# Shaping a minibinder for a Streptomyces 4'-phosphopantetheinyl transferase

Target, a 4'-phosphopantetheinyl transferase family protein from an unclassified Streptomyces (possibly a single domain): MGVDLERVRPMDVSSLAPGVLSAGERRHLGEVPPEFRPAEFLRCWTRKEAVVKASGIGIEAELGAIDVTPGQDCAEVNHKVPGCEFGSWSVTDLPARADLISAIAVPARS

Starting binder, 92 residues: MKKMEELLEKLRELFKKLVNSPEINLDEMFDFRATFYNLAVPLRGSGHRKEFVELYRELVEVLSNDKDKEEALEVLDKVSKFFKELIEELEN

Computed backbone of the complex, before any changes:
Amino acid sequence: MGVDLERVRPMDVSSLAPGVLSAGERRHLGEVPPEFRPAEFLRCWTRKEAVVKASGIGIEAELGAIDVTPGQDCAEVNHKVPGCEFGSWSVTDLPARADLISAIAVPARS
Amino acid sequence: MKKMEELLEKLRELFKKLVNSPEINLDEMFDFRATFYNLAVPLRGSGHRKEFVELYRELVEVLSNDKDKEEALEVLDKVSKFFKELIEELEN
């Protein structure tokens, strides 16, 4: 199980995206109105960090290689780490205050 | 190279803030991690990335333990030397 929590705030998403987002996620972000892009970026970030923590890969992760499908309420993420029993993760956004974004990752069923 | 040097300086400043902070700051930790991920982009697919990841692990260990200032300066020096050598290699 992995969890991540971040505070929504102004940020330069375009400068942060290359190290964090997949190509599909960057395209999705370009379709979001500019005022909502920080929150959508953090939705991707928290989902990815939750998977990284759950899989145990740690700081060796390449976040751009983990696609978390930001247009859906829940995502099934494929991410296999050597030595980890699980290669698929169920990722769900957690309820939080309007200024917080959080996600949890657990092994996917079956 | 100027972007790499700017990101390196940002990483160094954020680390110093985190070392000197008595409390965990969520925004500063986010900025620190995000800067690391973006510094790693040009290193993809090379042995340099593995070396940088290990240096970053040392930075994180300082923050997780006593935040000893002498250890912090030692690891920052290692990170600075790593990028100095990398930049010289790329210029030649």
């Amino acid at each position: 199980m992995g969890v991540d929590l971040e505070r929504v705030r102004p940020m330069d998403v375009s400068s942060l995206a290359p190290g964090v987002l997949s190509a599909g996620e960057r395209r999705h972000l370009g379709e979001v109105p500019p005022e909502f892009r920080p929150a959508e970026f953090l939705r991707c970030w928290t989902r990815k960090e939750a998977v990284v923590k759950a899989s145990g890969i740690g700081i060796e992760a390449e976040l751009g290689a983990i696609d978390v499908t930001p247009g859906q309420d829940c995502a099934e993420v494929n991410h296999k780490v050597p030595g980890c029993e699980f290669g698929s993760w169920s990722v769900t956004d957690l309820p939080a205050r309007a200024d917080l974004i959080s996600a949890i990752a657990v092994p996917a069923r079956s | 190279m100027k972007k790499m040097e700017e990101l390196l300086e940002k990483l160094r400043e954020l680390f110093k803030k985190l070392v000197n902070s008595p409390e965990i700051n969520l925004d500063e930790m986010f900025d620190f991690r995000a800067t690391f991920y973006n510094l790693a982009v040009p290193l993809r697919g090379s042995g340099h990335r593995k070396e940088f990841v290990e240096l970053y692990r040392e930075l994180v260990e300082v923050l997780s333990n006593d935040k000893d200032k002498e250890e912090a300066l030692e690891v920052l020096d290692k990170v600075s030397k790593f990028f100095k050598e990398l930049i010289e290699e790329l210029e030649n």

The site on the target centered on helical Trp45, near Met11, Leu16, Phe41 and Leu42. It also included a charged stretch carrying Glu6, Arg7 and Arg9, and a loop running through Ile59, Glu60, Ala61 and Glu62. The binder laid helix 2 across the center, while helix 3 and the turn before it faced that loop.

All structures and binding effects described here were predicted by computation, not measured. Each design was built on, and compared with, the best one so far, called the parent sequence.

## The charged margins

L26Y + D27Q was expected to hurt binding. In helix 2, Leu26 had rested against the target's Glu6, while Asp27 formed salt bridges with the target's Arg7 and Arg9 and a hydrogen bond to the Arg9 backbone. The variant could not be placed reliably. Neutral glutamine cannot form salt bridges, a plausible cost, although the bulkier tyrosine may also have mattered.

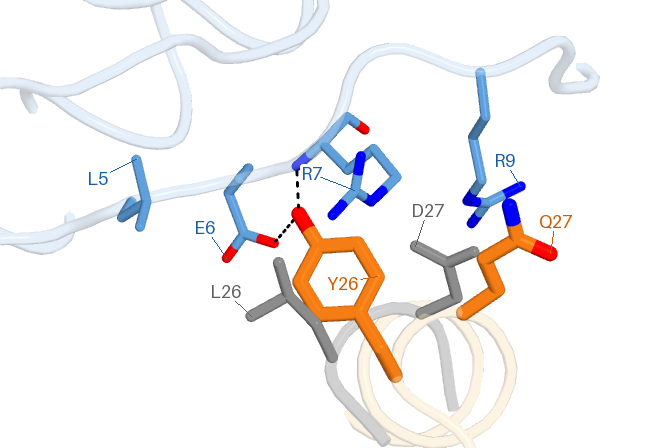
D27Q and L26Y near target Glu6, Arg7 and Arg9, with old side chains in gray, new ones in orange and target residues in blue. Only one of the repeated predictions is pictured each time, with dashes for its possible hydrogen bonds; some don't hold up in repeat predictions, and the text doesn't count them.

D27G + R33P + N38L was expected to give a much weaker binder, and its position on the target was uncertain. Besides removing Asp27, it took away Arg33, which had paired with the target's Asp4, Glu6 and Glu49, and Asn38, which had hydrogen-bonded to the backbone of the target's Leu16 and Gly19. Glycine and proline may also have destabilized helix 2.

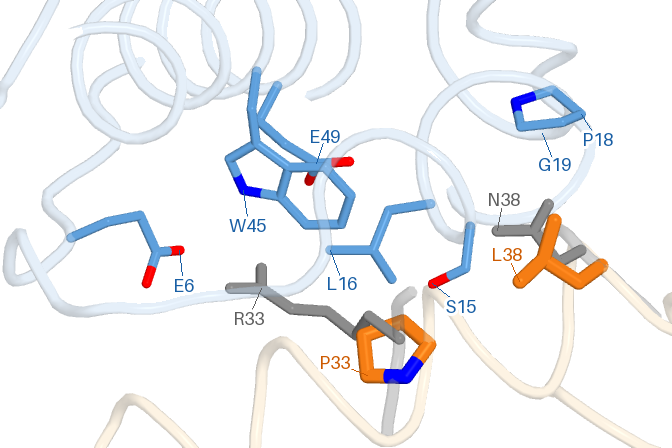
R33P and N38L, overlaid on the parent's pose, near target Glu6, Leu16, Gly19, Trp45 and Glu49.

In helix 3, R49N + V53L + R57L was expected to hurt severely. Arg49 had bonded to the backbone of the target's Glu60 and Ala61 and paired with Glu62, while Val53 and Arg57 lay against the target's Ile59. No dependable binding mode emerged. Removing two positive charges opposite an acidic loop may have contributed.

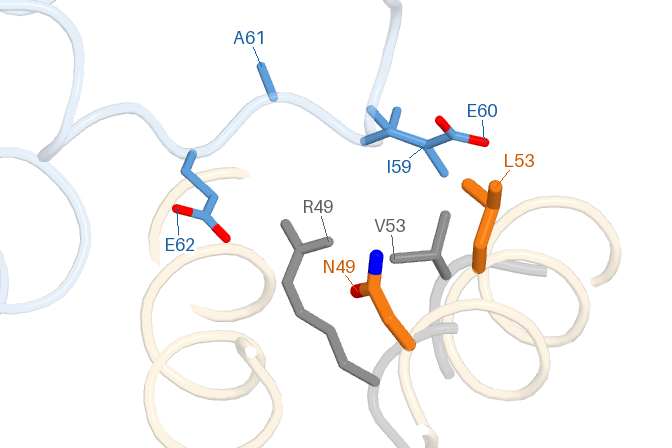
R49N and V53L beside target Ile59, Glu60, Ala61 and Glu62.

## The Trp45 patch and its surroundings

K2P + E6R + V41A was expected to help, and this design became the parent sequence. Binder positions 2 and 6 had no persistent target contact before or after. In helix 2, Val41 had grazed the target's Pro18 and Gly19, whereas Ala41 grazed only Gly19. Nearby, the binder's Phe30 lost touch with target Leu16, and its Tyr37 with Gly19. These contacts did not explain the gain.

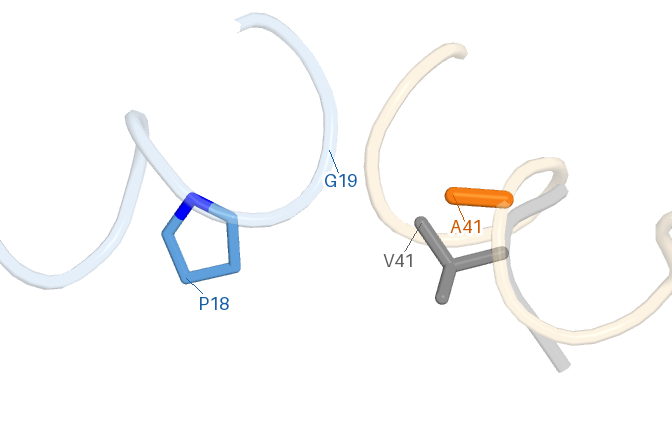
V41A next to target Pro18 and Gly19.

A far weaker binder was expected from F30G + R33Q + R44I. Phe30 had nestled among the target's Glu6, Met11, Phe41, Leu42 and Trp45, Arg33 had paired with target Glu6 and Glu49, and Arg44, in the turn after helix 2, with target Glu62. The variant had no trustworthy placement. Glycine probably left the hydrophobic pocket empty, though the charges were lost at the same time.

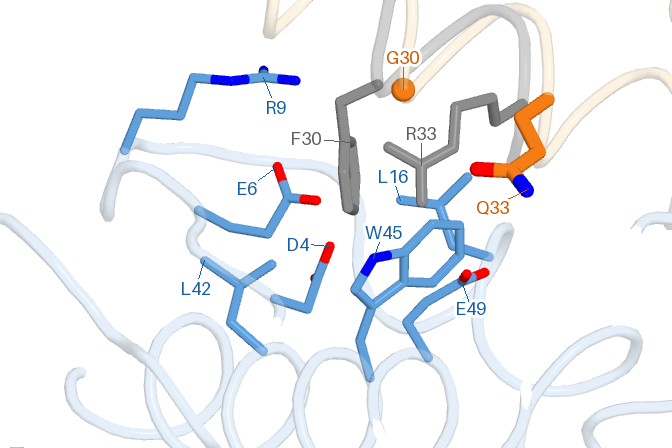
R33Q and F30G, overlaid on the parent's pose, near target Glu6, Leu16, Leu42, Trp45 and Glu49.

F30M + Y37F was expected to hurt badly, leaving the binding geometry unresolved. Methionine replaced the ring in the pocket with a flexible hydrophobic chain. Tyr37, which had leaned on the target's Trp45 and Leu63, lost the hydroxyl that bonded to target Glu49. This design alone could not separate the two effects.

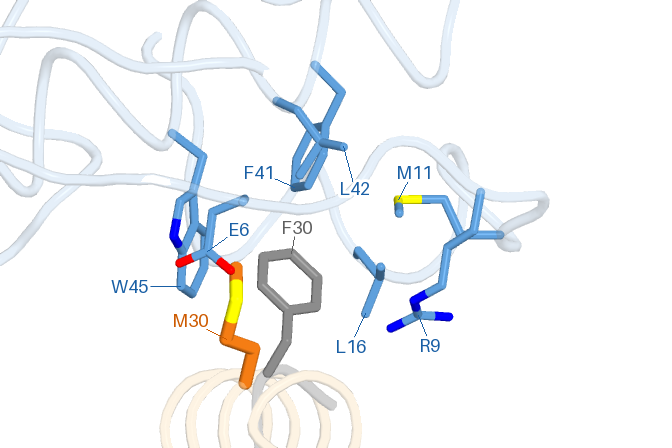
F30M, overlaid on the parent's pose, among target Met11, Phe41, Leu42 and Trp45.

N38I + R44M + R57K was expected to weaken binding. Ile38 touched the target's Ser15 and Leu16 but could not make asparagine's hydrogen bonds to the backbone. Met44 stayed against target Glu62 without a salt bridge, and the binder's Arg49 lost Glu62 too. Lys57 preserved arginine's contacts with target Ile59 and Glu60, so the lost polar bonds were the likelier cause.

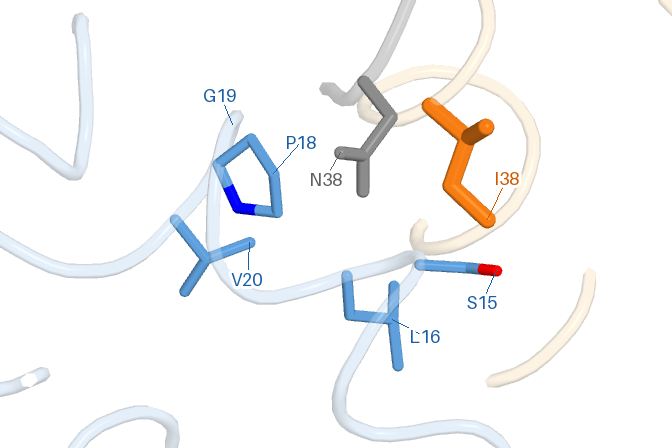
N38I beside target Ser15, Leu16 and Gly19.

F30M + R49H was expected to produce a stronger binder, and it became the new parent sequence. Met30 reached the same target residues as phenylalanine had. His49 gave up arginine's bonds to the loop and only brushed target Glu60, but the binder's Arg44 gained a hydrogen bond to the Glu60 backbone. The binder's Ala34 and Tyr37 also reached target Leu16 and Ile59, respectively, while Val53 left Ile59. Neither edit could be credited alone, but methionine's acceptance here cast suspicion on Y37F in the earlier pair.

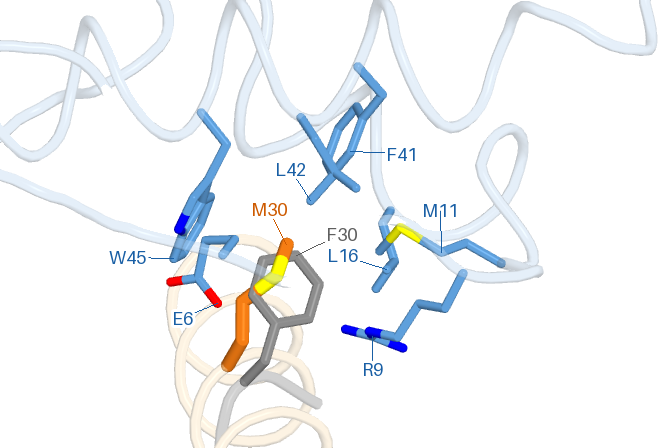
F30M among target Glu6, Met11, Phe41, Leu42 and Trp45.

## The Ile59 loop and the periphery

R44V + Y56F + R57K was expected to hurt greatly, and no reliable complex was obtained. In the parent sequence, Arg44 bonded to the backbone of the target's Glu60 and Ala61, which a valine side chain cannot do. The edits to Tyr56, against target Ile59, and Arg57, paired with target Glu60, were conservative, making position 44 the leading suspect.

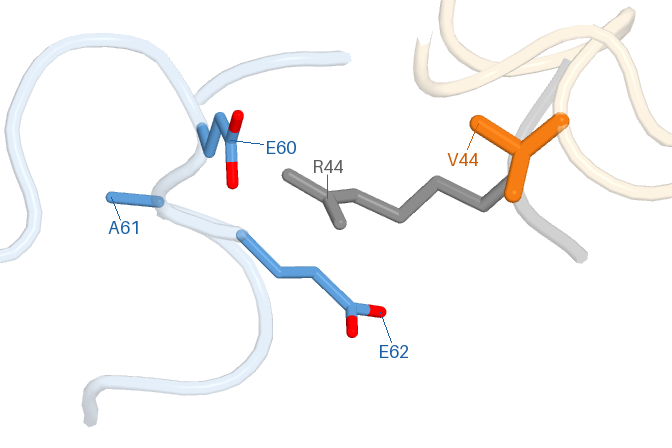
R44V, overlaid on the parent's pose, beside target Glu60, Ala61 and Glu62.

K3L + L26R + E61S was expected to leave binding about the same, so the parent sequence was kept. Arg26 traded leucine's glancing contact with target Glu6 for a hydrogen bond to the backbone of target Leu5. Leu3 lost lysine's faint touch on target Pro18, and binder position 61 remained outside the interface. An added peripheral hydrogen bond thus brought no net predicted gain.

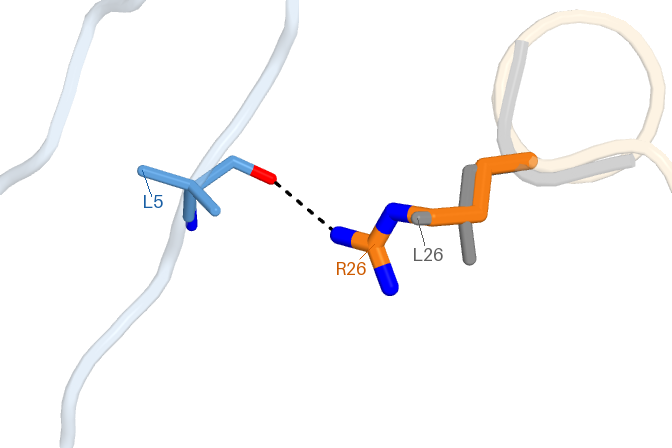
L26R next to target Leu5.

With D31A + F36Y + R57N, a weaker binder was expected. Ala31 lost aspartate's salt bridge to target Arg9, Asn57 lost the one to target Glu60, and Tyr36 stayed against target Ile59 as phenylalanine had. The binder shifted, and Asp27 lost its bonds to target Arg7 and the Arg9 backbone. Charge pairs at opposite ends of the site may have been holding it in register.

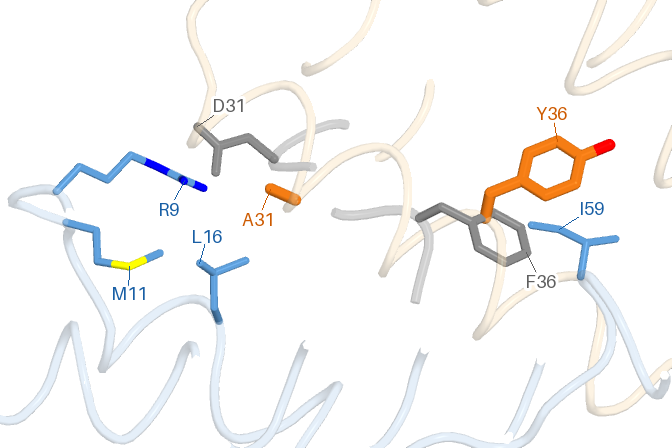
D31A and F36Y with target Arg9, Met11, Leu16 and Ile59.

K3G + F36E + R44K was expected to hurt heavily, with no convincing placement on the target. Lys3 had only skimmed target Pro18, but Phe36 had covered target Ile59, a poor partner for glutamate. Lys44 retained a positive charge, yet may have been unable to reproduce arginine's branched hydrogen bonding to the target loop.

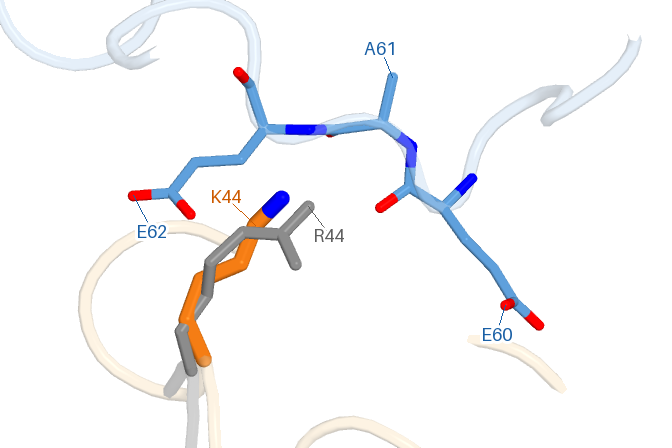
R44K, overlaid on the parent's pose, beside target Glu60, Ala61 and Glu62.

## The face of helix 2

Y37F + K50Q was expected to be a much weaker binder, and its docking was uncertain. Lys50 had made no lasting target contact, whereas Tyr37 had lain among the target's Trp45, Ile59 and Leu63 and bonded to Glu49. This second large loss involving Y37F suggested that the tyrosine hydroxyl mattered in these parent sequences.

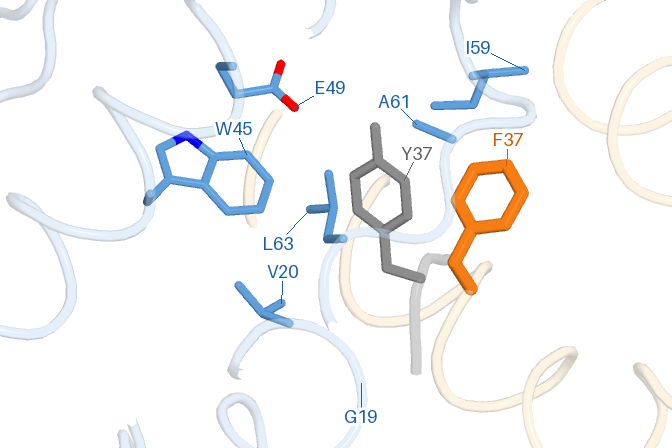
Y37F, overlaid on the parent's pose, near target Trp45, Glu49, Ile59 and Leu63.

K3L + R33E + N38A was expected to help, and it was carried forward as the parent sequence. Leu3, along with the binder's Leu7, now met target Ser15. Ala38 gave up asparagine's hydrogen bonds but stayed against target Leu16, and the binder's Ala41 settled onto Gly19. Glu33 kept contact with target Trp45 and Ile59, although it replaced a salt bridge to Glu49 with a like-charge approach. The binder's Tyr37 lost its Glu49 bond, showing that bond to be dispensable here, and reached target Ala61, while Met30 left Phe41. Closer nonpolar packing may have outweighed the polar losses.

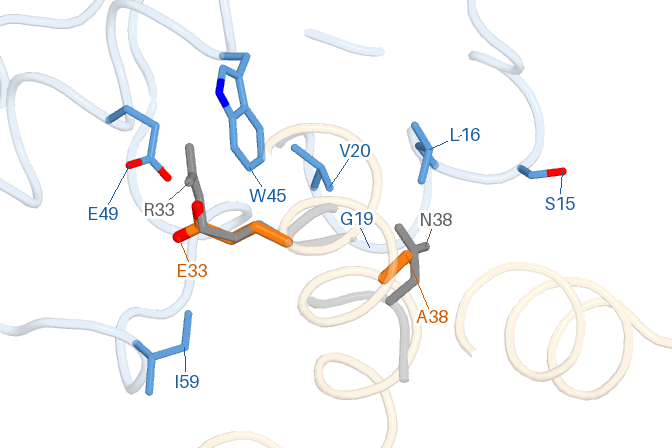
R33E and N38A near target Leu16, Gly19, Trp45, Glu49 and Ile59.

K10M + L39G + A40V was expected to hurt. Met10 in helix 1 added a contact with target Leu16, and Leu3 reached target Pro18, but Glu33 slipped off target Ile59. Binder positions 39 and 40 never engaged the target, so glycine and branched valine may instead have disturbed helix 2.

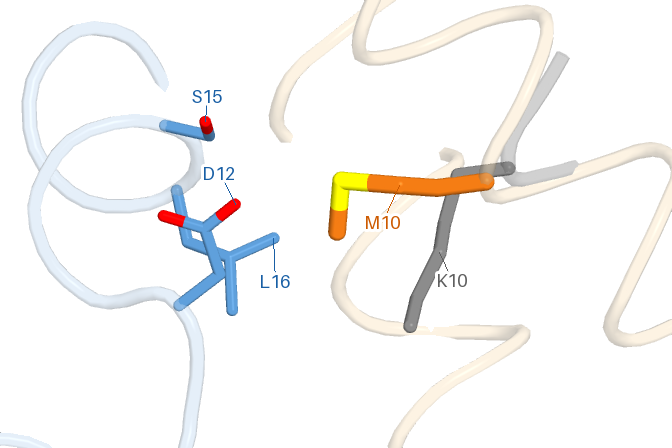
K10M near target Asp12, Ser15 and Leu16.

A much weaker binder was expected from D27L + T35V + Y56M. Leu27 still touched the target's Arg7 and Arg9 but lost aspartate's salt bridges and hydrogen bond. Val35 and Met56 kept their predecessors' contacts with target Leu16 and Ile59. Meanwhile, Met30 lost target Met11, Leu42 and Trp45, suggesting that Asp27 had helped seat it in the pocket.

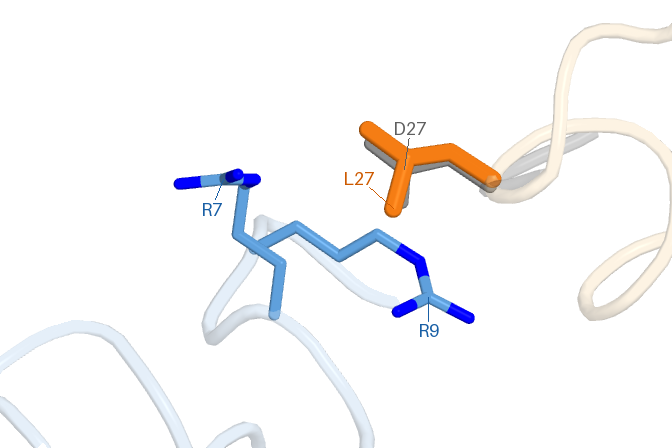
D27L against target Arg7 and Arg9.

D27S + A34M + R44D was expected to hurt as well. Ser27 kept only a packing contact with target Arg9. Asp44 lost arginine's bonds to the loop backbone and put a negative charge beside target Glu62. Met34 extended alanine's contacts to target Met11 and Phe41, but Met30 again lost Met11, Leu42 and Trp45, perhaps through crowding or the loss of Asp27.

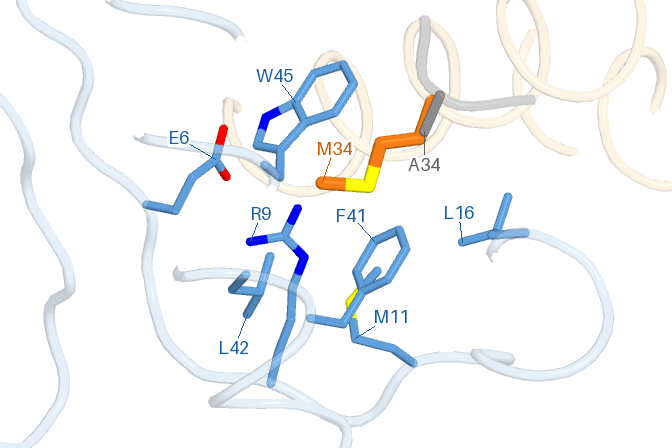
A34M among target Met11, Leu16, Phe41 and Trp45.

## What the target asks of a binder

The best design combined K2P + K3L + E6R + F30M + R33E + N38A + V41A + R49H. It was expected to bind far more strongly than the starting design, and its interface was modelled with confidence.

Final binder: MPLMERLLEKLRELFKKLVNSPEINLDEMMDFEATFYALAAPLRGSGHHKEFVELYRELVEVLSNDKDKEEALEVLDKVSKFFKELIEELEN

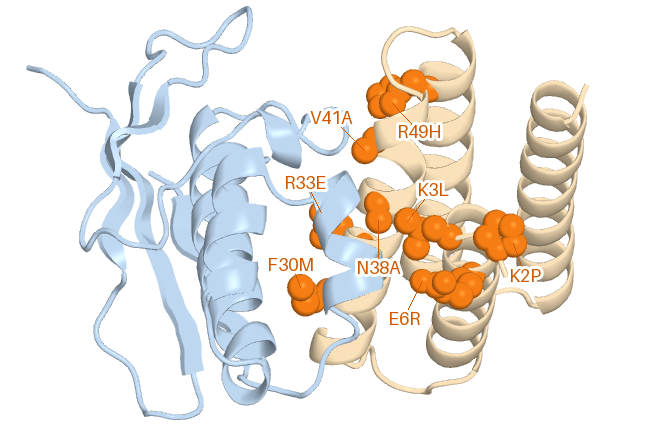
The final complex, with the target in pale blue, the binder in pale orange and side chains that differ from the start as orange spheres.

The predictions favored a hydrophobic center held between polar anchors. At the center, the binder did best with methionine at position 30 in the pocket beside target Trp45, tyrosine at 37, and aromatic residues at 36 and 56 against target Ile59. Alanines at 34, 38 and 41 suited the close approach to target Leu16 and Gly19, while the binder's Leu3, Arg6 and Leu7 engaged target Ser15.

For anchors, the predictions favored aspartates at binder positions 27 and 31 facing the target's arginines, Arg44 bonding to the loop backbone, and a positive residue at 57 opposite target Glu60. The starting arginines at 33 and 49 proved replaceable. Although edits were always tested in groups, predicted binding fell in every design that replaced Asp27, Tyr37 or Arg44, enlarged position 38 to leucine or isoleucine, or put glycine or proline into helix 2, so those were the changes to avoid.